# Nanobody mutations at the interface with a DUF465 domain-containing protein

The target was a DUF465 domain-containing protein from an Acidobacteriota bacterium.

Target sequence: MVPFRPGTPHQHCQADTARQGGGMATETQQLKNHLLQTDHGFRQLVEQHQELDTRLQVLAHQNYLSEMEQTEEVTLKKQKLQLKDQIQGILRRHRDPQTA

Starting nanobody, numbered sequentially along its chain: QVQLVESGGSLVQPGGSLRLSCAASGRISSSNTRGWFRQAPGKEREFVAAIRGSDGSTNYADSAKGRFTLSRDNTKNTVYLQMNSLKPDDTAVYYCAAATDSDLSTSEDDYYYWGQGTQVTVSS

Modelled complex:
């Protein structure tokens, strides 16, 4: 499905969805789905992000954290952010490969 | 292959009810957040509701509160959206999406797995 393909949008102003904080509804969605199916590196980053979050959920549901677990929590939050930045960088490069 | 498959979209009369399903296959974790977004013709896609798979916590857009209810069946990795008191303004394509985390985010940027969408039409 390619919902952001307005063919010939001559009759009125195109919605400026590319600049929304929620992202492009259809082009970005299609790119994510495509990369998940075809790009092993992208898929690994997304899966790693998911794995880190799973561990963070375990820590978040404990009544208390040991000193070691507190250090782990900080480390995982940083790694998760780094993975998200990498994922977003890949998406940006695919939308505008001249900027790479 | 990892896929989200929505089902249950239909034509209903105003005031009617409809139940949408979103089944995940592959490596989409049942503990992560699953969200519903919708897009009416000519409008921007908007957040409808999200549920955290691990504990069932929910976040609803104002337009959905009191009328829509999320539930989940983690053994089937499936999320349901029960829509009651439907209005013509609810007419849209409804998309299921899965996040890679457990934040109940309203931002599309936090959702990486997306379904193809299911059409809901509320009309006489």
């Amino acid at each position: 499905m390619v919902p952001f393909r307005p063919g010939t949008p001559h009759q009125h102003c195109q919605a400026d969805t590319a600049r929304q904080g929620g992202g492009m509804a259809t082009e970005t969605q299609q790119l994510k789905n495509h990369l998940l199916q075809t790009d092993h590196g992208f898929r690994q980053l997304v899966e790693q992000h998911q794995e880190l979050d799973t561990r963070l959920q375990v820590l978040a549901h404990q009544n208390y954290l040991s000193e070691m677990e507190q250090t782990e929590e900080v480390t995982l939050k940083k790694q998760k952010l780094q993975l998200k930045d990498q994922i977003q960088g890949i998406l940006r490069r695919h939308r505008d490969p001249q900027t790479a | 292959q990892v896929q989200l498959v929505e089902s249950g979209g239909s034509l209903v009369q105003p005031g009617g009810s409809l139940r949408l399903s979103c089944a995940a296959s592959g490596r989409i974790s049942s503990s992560n957040t699953r969200g519903w977004f919708r897009q009416a013709p000519g409008k921007e896609r908007e957040f409808v509701a999200a549920i955290r798979g691990s504990d069932g916590s929910t976040n609803y857009a104002d337009s959905a509160k009191g009328r829509f209810t999320l539930s989940r069946d983690n053994t089937k990795n499936t999320v349901y959206l029960q829509m009651n008191s439907l209005k013509p303004d609810d007419t849209a394509v409804y998309y299921c999406a899965a996040a890679t985390d457990s934040d109940l985010s309203t931002s599309e940027d936090d959702y990486y797995y997306w379904g193809q969408g299911t059409q809901v039409t509320v009309s006489s």

All structures and binding outcomes here are computed predictions, unsupported by any affinity measurement.

## CDR1 and the aromatic residues of CDR3

The first trial, S29->A, was predicted to be harmless, ranking level with the starting design. Binder S29 in CDR1 had rested against target Q50 and formed a backbone hydrogen bond with it. Alanine kept the packing without the bond, suggesting that the bond contributed little. The starting design remained the current lead.

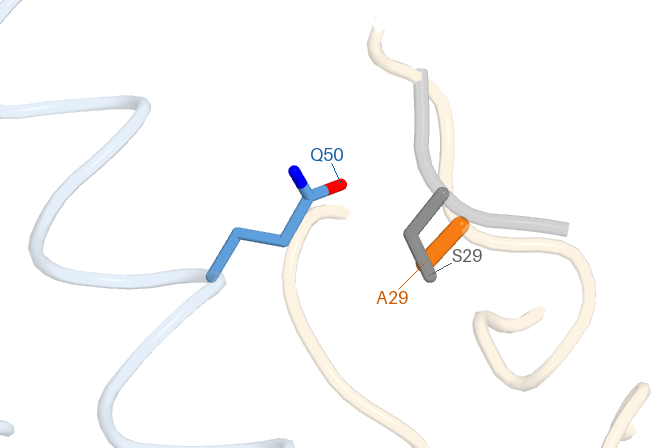
S29->A beside target Q50, with the old side chain in gray, the new one in orange and target residues in blue. These views use one predicted model apiece and draw its polar contacts as dashes; the description keeps to bonds found in a majority of the models.

S31->F/Y113->D ranked worse and was dropped. Binder S31 had only grazed target T54, whereas Y113 in CDR3 had covered target L36 and V46. The variant could not be placed reliably on the target. A charged aspartate is a poor partner for such a hydrophobic patch, although the phenylalanine may also have contributed.

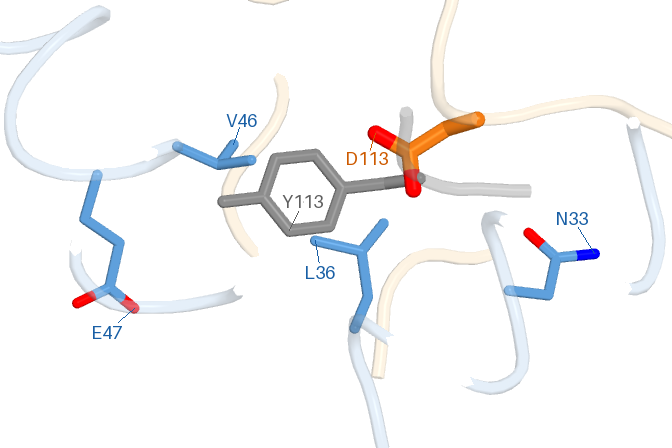
Y113->D with target N33, L36, V46 and E47.

S31->K/E108->Q/Y112->D/Y113->F was expected to hurt and was also set aside. No dependable binding geometry emerged. The most drastic change chemically was at binder Y112, whose ring had lain against target K32, V46 and I87 while the residue hydrogen-bonded to Q88. Aspartate could hardly replace that surface, but its effect was not isolated.

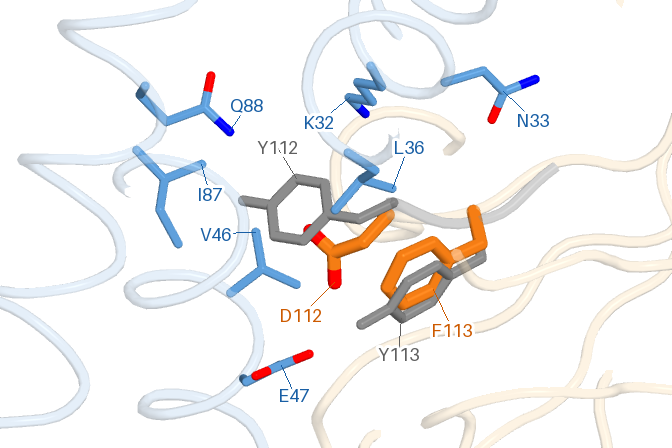
Y112->D/Y113->F, overlaid on the earlier design's pose, with target K32, L36, V46, I87 and Q88.

## Polar contacts of CDR3 and neighboring positions

R27->K/D101->K/S102->N/E108->Y was predicted to destabilize the complex, so the current lead stood. Binder R27 had formed a salt bridge with target E47, D101 had contacted target H49 and D53, and S102 had hydrogen-bonded to target D53 and Q57. The backbone of binder E108 had bonded to target K32. With the variant's position uncertain, no single mutation could be blamed.

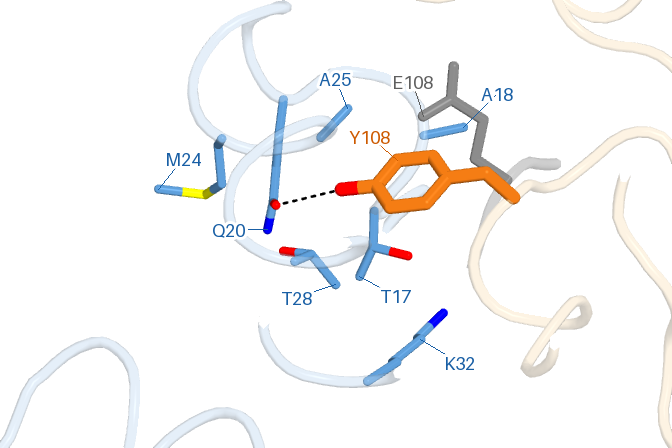
E108->Y near target M24, A25, T28 and K32.

D101->Y/Y111->D ranked far worse and was discarded. It put a bulky ring where binder D101 met target H49 and D53, and a charge at binder Y111, whose backbone bonded to target K32. The model settled on no clear arrangement. Although a backbone bond needs no particular side chain, the tyrosine may have helped to shape the loop.

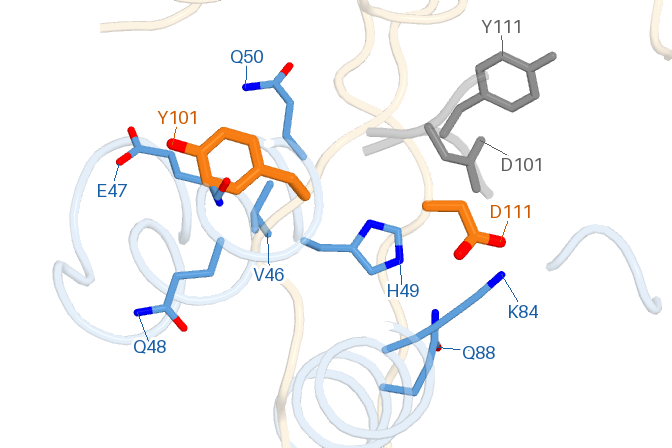
D101->Y/Y111->D, overlaid on the earlier design's pose, with target H49, Q50, K84 and Q88.

The single mutation D110->W was predicted to be harmful and was not kept. Binder D110 had formed a salt bridge with target K84, and the variant lacked a credible docked position. Loss of the charge pair, the bulk of tryptophan, or both probably accounted for the result.

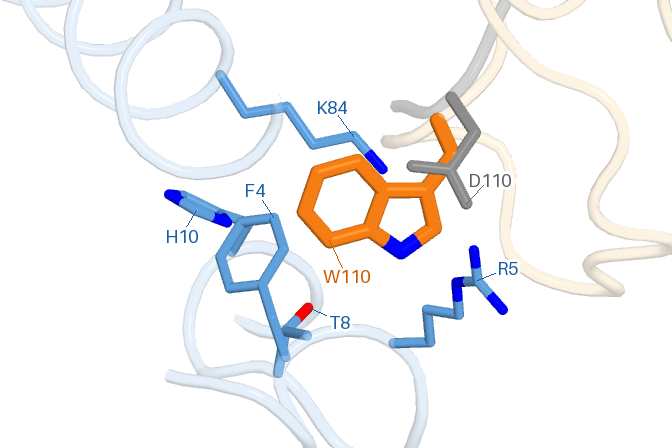
D110->W with target F4, R5, T8, H10 and K84.

S31->T/A99->L/Y111->H/Y112->T ranked worse, leaving the current lead in place. Binder S31 and A99 had been marginal contacts, with target T54 and Q50 respectively. The other mutations replaced both tyrosines beside target K32, and threonine offered much less surface than binder Y112 for target V46 and I87. This was a plausible cause, but the modelled complex was too uncertain to confirm it.

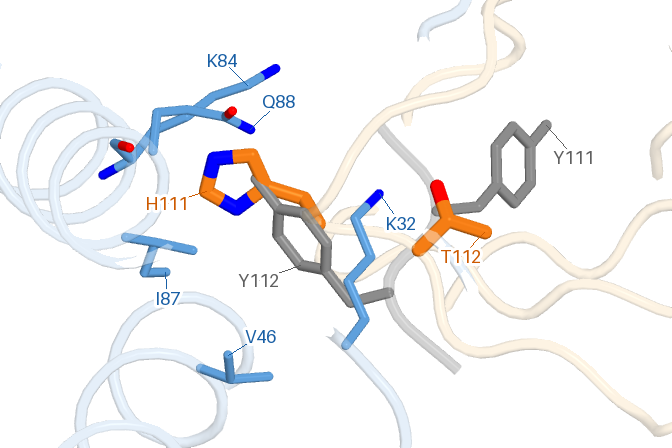
Y111->H/Y112->T, overlaid on the earlier design's pose, with target K32, V46, K84, I87 and Q88.

T100->H/E108->L/D110->Y/Y112->E was expected to hurt severely and was rejected. Binder T100 had fitted against target H49 and Q50 and hydrogen-bonded to H49. The variant enlarged that residue, removed the charge facing target K84 and put a carboxylate at the largely hydrophobic site of binder Y112. Any of these could explain why it found no convincing placement.

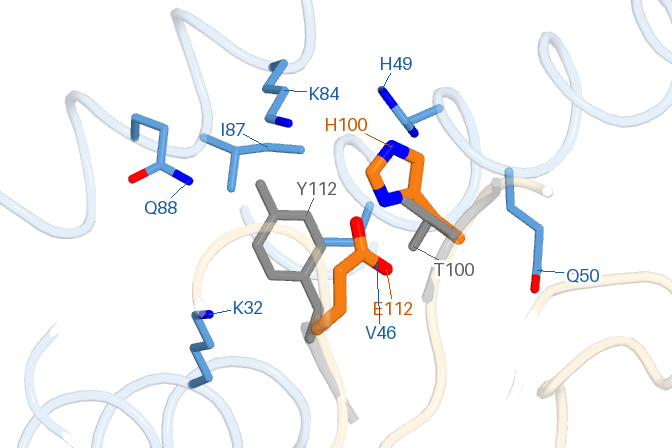
T100->H/Y112->E, overlaid on the earlier design's pose, with target V46, H49, Q50 and I87.

On its own, S102->L was predicted to destabilize the complex, and serine was retained. Binder S102 had bonded to target D53 through both backbone and side chain, and also to Q57. The leucine variant's orientation was unresolved. A larger residue without a hydroxyl probably suited this polar site poorly.

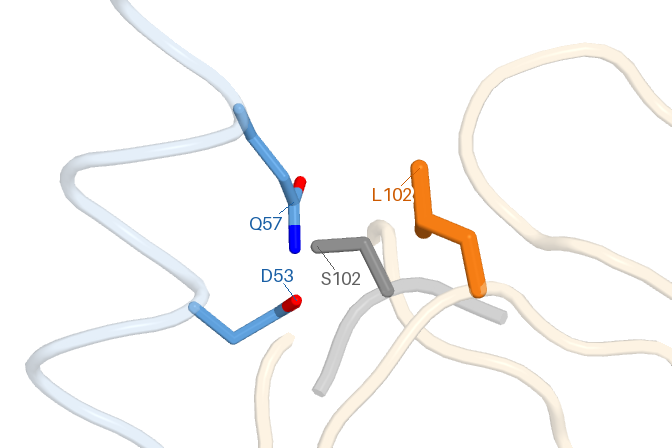
S102->L facing target D53 and Q57.

## Around CDR3 positions 108 to 113

R27->Y/S31->T/E108->Y/D109->E ranked far better and became the current lead. Binder Y108 gave up the glutamate's backbone bond to target K32 but laid its ring against target A25 and T28. Binder D109 had only skirted target K32 and Q88, whereas the longer E109 formed a salt bridge with target R95 and a backbone bond to K32. In the framework, binder Q39 gained a hydrogen bond to the backbone of target G22, and binder Y95 met target Q29.

Binder Y27 lost the arginine's salt bridge to target E47 and only brushed Q50, T31 remained marginal at target T54, and D101 lost contact with target H49. The gains therefore seemed to center on positions 108 and 109, though neither was tested alone. E108->Y and S31->T had each appeared earlier in a variant that ranked worse, showing how companion mutations can obscure a substitution's value.

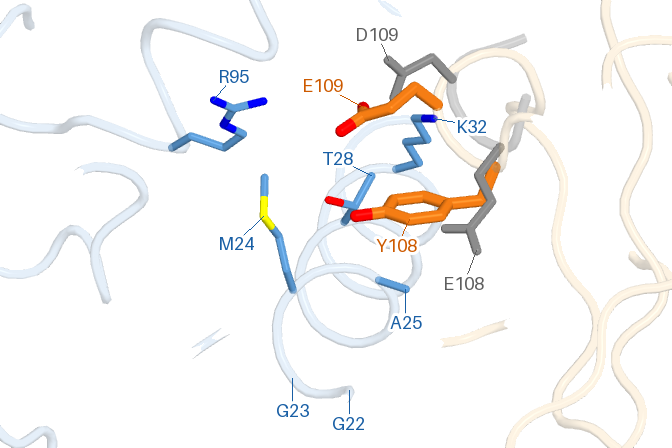
E108->Y/D109->E with target M24, A25, T28, K32 and R95.

Y108->F/D110->F was predicted to be very harmful and was dropped. No trustworthy complex was obtained. Phenylalanine preserved a ring for target A25 and T28 but could not form a salt bridge with target K84. Given the earlier D110->W result, position 110 was the likelier cause.

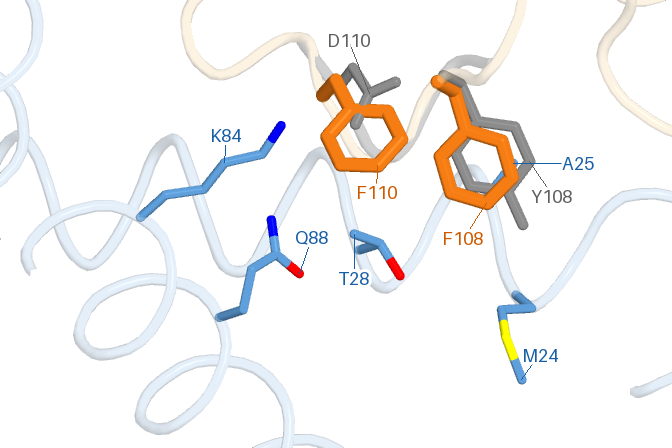
Y108->F/D110->F with target M24, A25, T28, K84 and Q88.

R52->W/S54->R/D110->L/Y111->R ranked far worse, and the current lead was unchanged. In CDR2, binder R52 had no consistent target contact and S54 by now only grazed target Q57. The CDR3 mutations removed an acid and added a base near target K84, which may have turned attraction into repulsion. The variant's placement was too doubtful to tell.

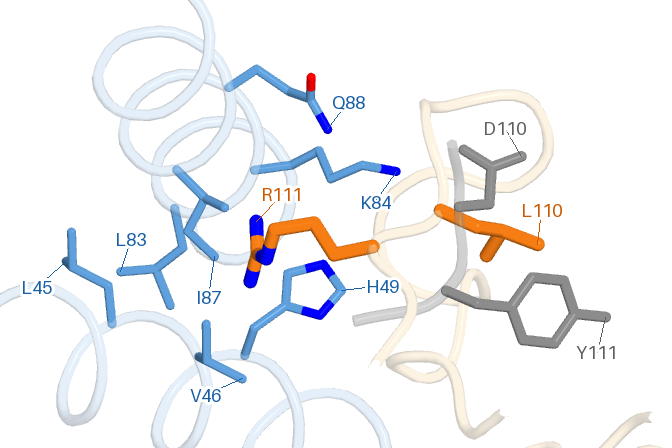
D110->L/Y111->R, overlaid on the earlier design's pose, with target H49, K84, I87 and Q88.

I28->T/Y108->W/Y111->S/Y113->N was predicted to destabilize the complex strongly and was not pursued. Binder I28 had been peripheral, near target Q50. The other mutations enlarged the ring at target A25 and T28 and replaced tyrosines with small polar residues, including the one covering target L36 and V46. Lost aromatic surface was a reasonable explanation, although no reliable structure supported it.

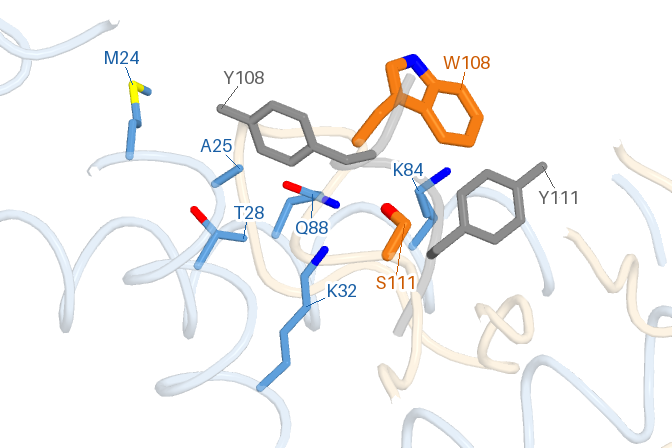
Y108->W/Y111->S, overlaid on the earlier design's pose, with target A25, T28, K32 and K84.

## Loops facing target L36 to H61

R52->Q/D101->Y ranked far worse and was discarded. Binder Q52 gained a hydrogen bond to target Q57, and Y101 touched target H49 as well as D53, where the aspartate had met only D53. Binder S29 lost its backbone bond to target Q50, but that loss had been tolerated in the first trial. The contacts did not explain so large a decline.

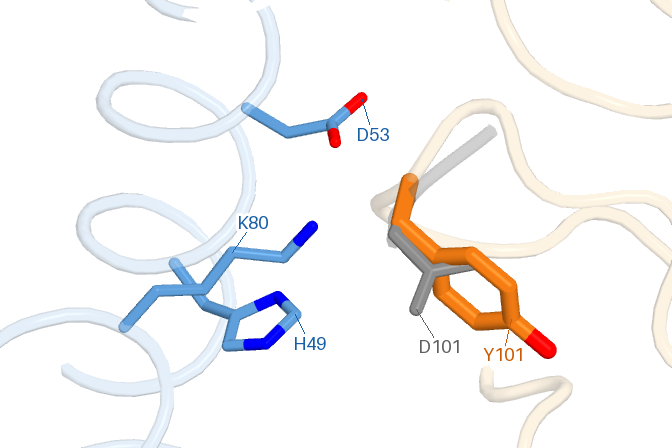
D101->Y with target H49, D53 and K80.

Y27->Q/S102->R was expected to hurt badly and was likewise rejected. Binder Q27, like the tyrosine, only brushed target Q50. R102 exchanged the serine's hydrogen bonds to target D53 for a salt bridge and stayed against Q57. Binder D101 gained contact with target H49 and a salt bridge to K80, and Y108 gained a backbone bond to target K32. These additions did not account for the outcome, although the leucine and arginine results together suggested that position 102 favored a small residue.

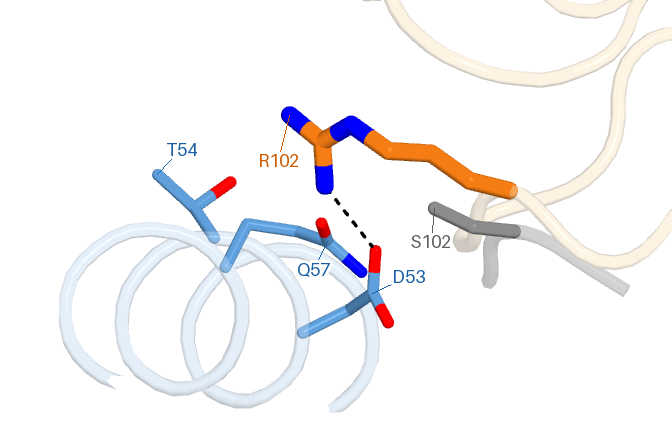
S102->R with target D53, T54 and Q57.

Y113->W was predicted to stabilize the complex, and this variant became the current lead. Tryptophan occupied the same patch of target L36 and V46, probably covering it more fully with its larger ring system. Binder N32 gained a hydrogen bond to target Q57 and T100 reached target V46, while S102 lost its side-chain bond to target D53. As the only mutation, the tryptophan could be credited with the gain.

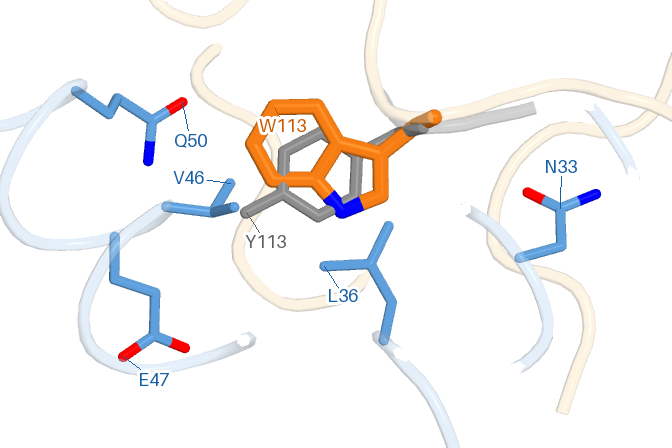
Y113->W with target N33, L36, V46, E47 and Q50.

T100->Q/S102->H/Y108->I/W113->L ranked far worse and was not kept. It enlarged the small binder residues facing target V46, H49, Q50, D53 and Q57, and removed the rings lying on target A25 and T28 and on L36 and V46. The variant had no well-defined binding mode, so crowding and lost surface could not be distinguished.

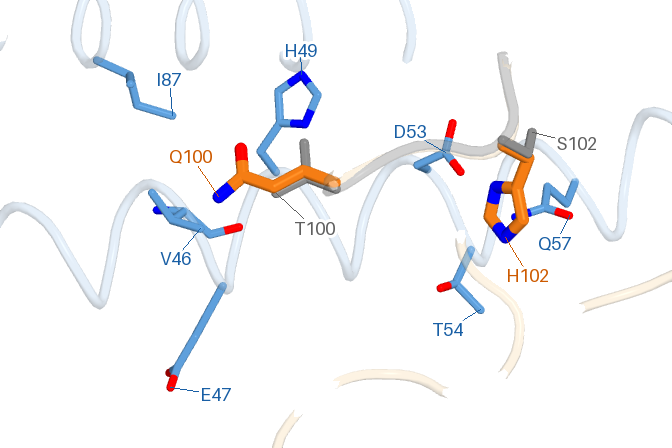
T100->Q/S102->H, overlaid on the earlier design's pose, with target V46, H49, D53 and Q57.

N32->K/Y111->N was predicted to be highly harmful, and the current lead stood. Binder N32 had hydrogen-bonded to target Q57, and the backbone of Y111 to target K32. The model could not position the variant with confidence. Lysine may have been too long for the site, or the loop may have needed its tyrosine.

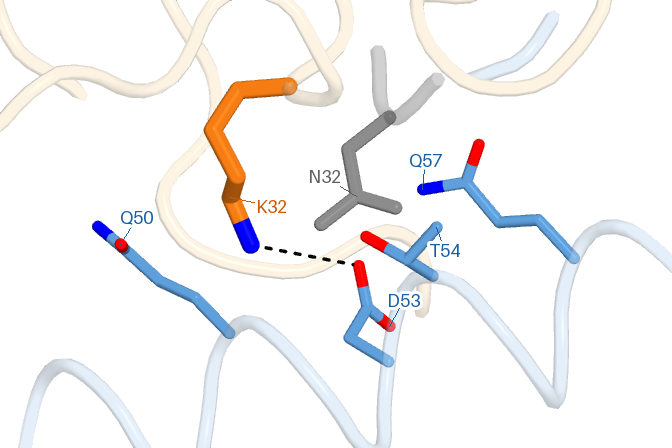
N32->K with target Q50, D53, T54 and Q57.

N32->V/S54->F was expected to help and was adopted. Binder V32 traded the hydrogen bond to target Q57 for packing against Q50. Where the serine had scarcely reached the target, binder F54 spread across target Q57, V58 and H61. Binder T31 now nestled against target T54 and hydrogen-bonded to it, while T100 gained a backbone bond to target H49 and lost contact with Q50. Added nonpolar contact probably drove the gain, but the two mutations were not separated.

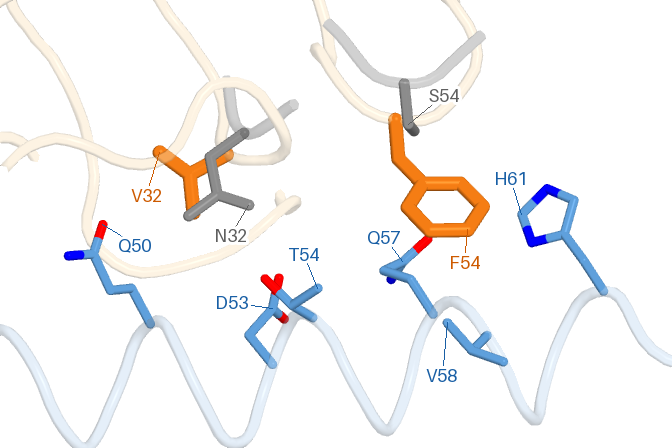
N32->V/S54->F with target Q50, T54, Q57, V58 and H61.

## The complex as a whole

The best design carried R27->Y/S31->T/N32->V/S54->F/E108->Y/D109->E/Y113->W. It ranked far better than the start, and its interface was predicted with confidence.

Final sequence: QVQLVESGGSLVQPGGSLRLSCAASGYISSTVTRGWFRQAPGKEREFVAAIRGFDGSTNYADSAKGRFTLSRDNTKNTVYLQMNSLKPDDTAVYYCAAATDSDLSTSYEDYYWWGQGTQVTVSS

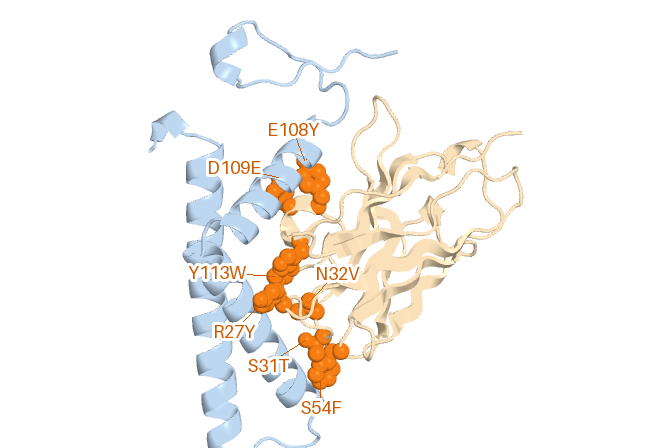
The final complex, with the target in pale blue, the binder in pale orange and side chains that differ from the start as orange spheres.

## What the predictions favor against this target

The predictions favored aromatic side chains on the target's nonpolar helical surfaces. In the final model, binder Y112 contacted target K32, F42, V46, I87 and L91, and W113 covered L36 and V46. Binder Y108 lay on target M24, A25 and T28, and F54 on target Q57, V58 and H61. Of these, only W113 was supported by a single-mutation trial.

Along target H49 to Q57, the best design used compact residues: threonine at binder positions 31 and 100, valine at 32, aspartate at 101 and serine at 102. Acidic residues were favored at 109, where glutamate reached target R95, and at 110. Every variant replacing D110 ranked worse, although its salt bridge to target K84 was not among the final contacts. The starting salt bridge to target E47 appeared dispensable.

The predictions argued against bulky residues at binder 102, hydrophobic residues at 110, and small or charged replacements for the rings at 111 to 113, although that last pattern rested on combined mutations. New hydrogen bonds or salt bridges did not by themselves ensure better predicted binding.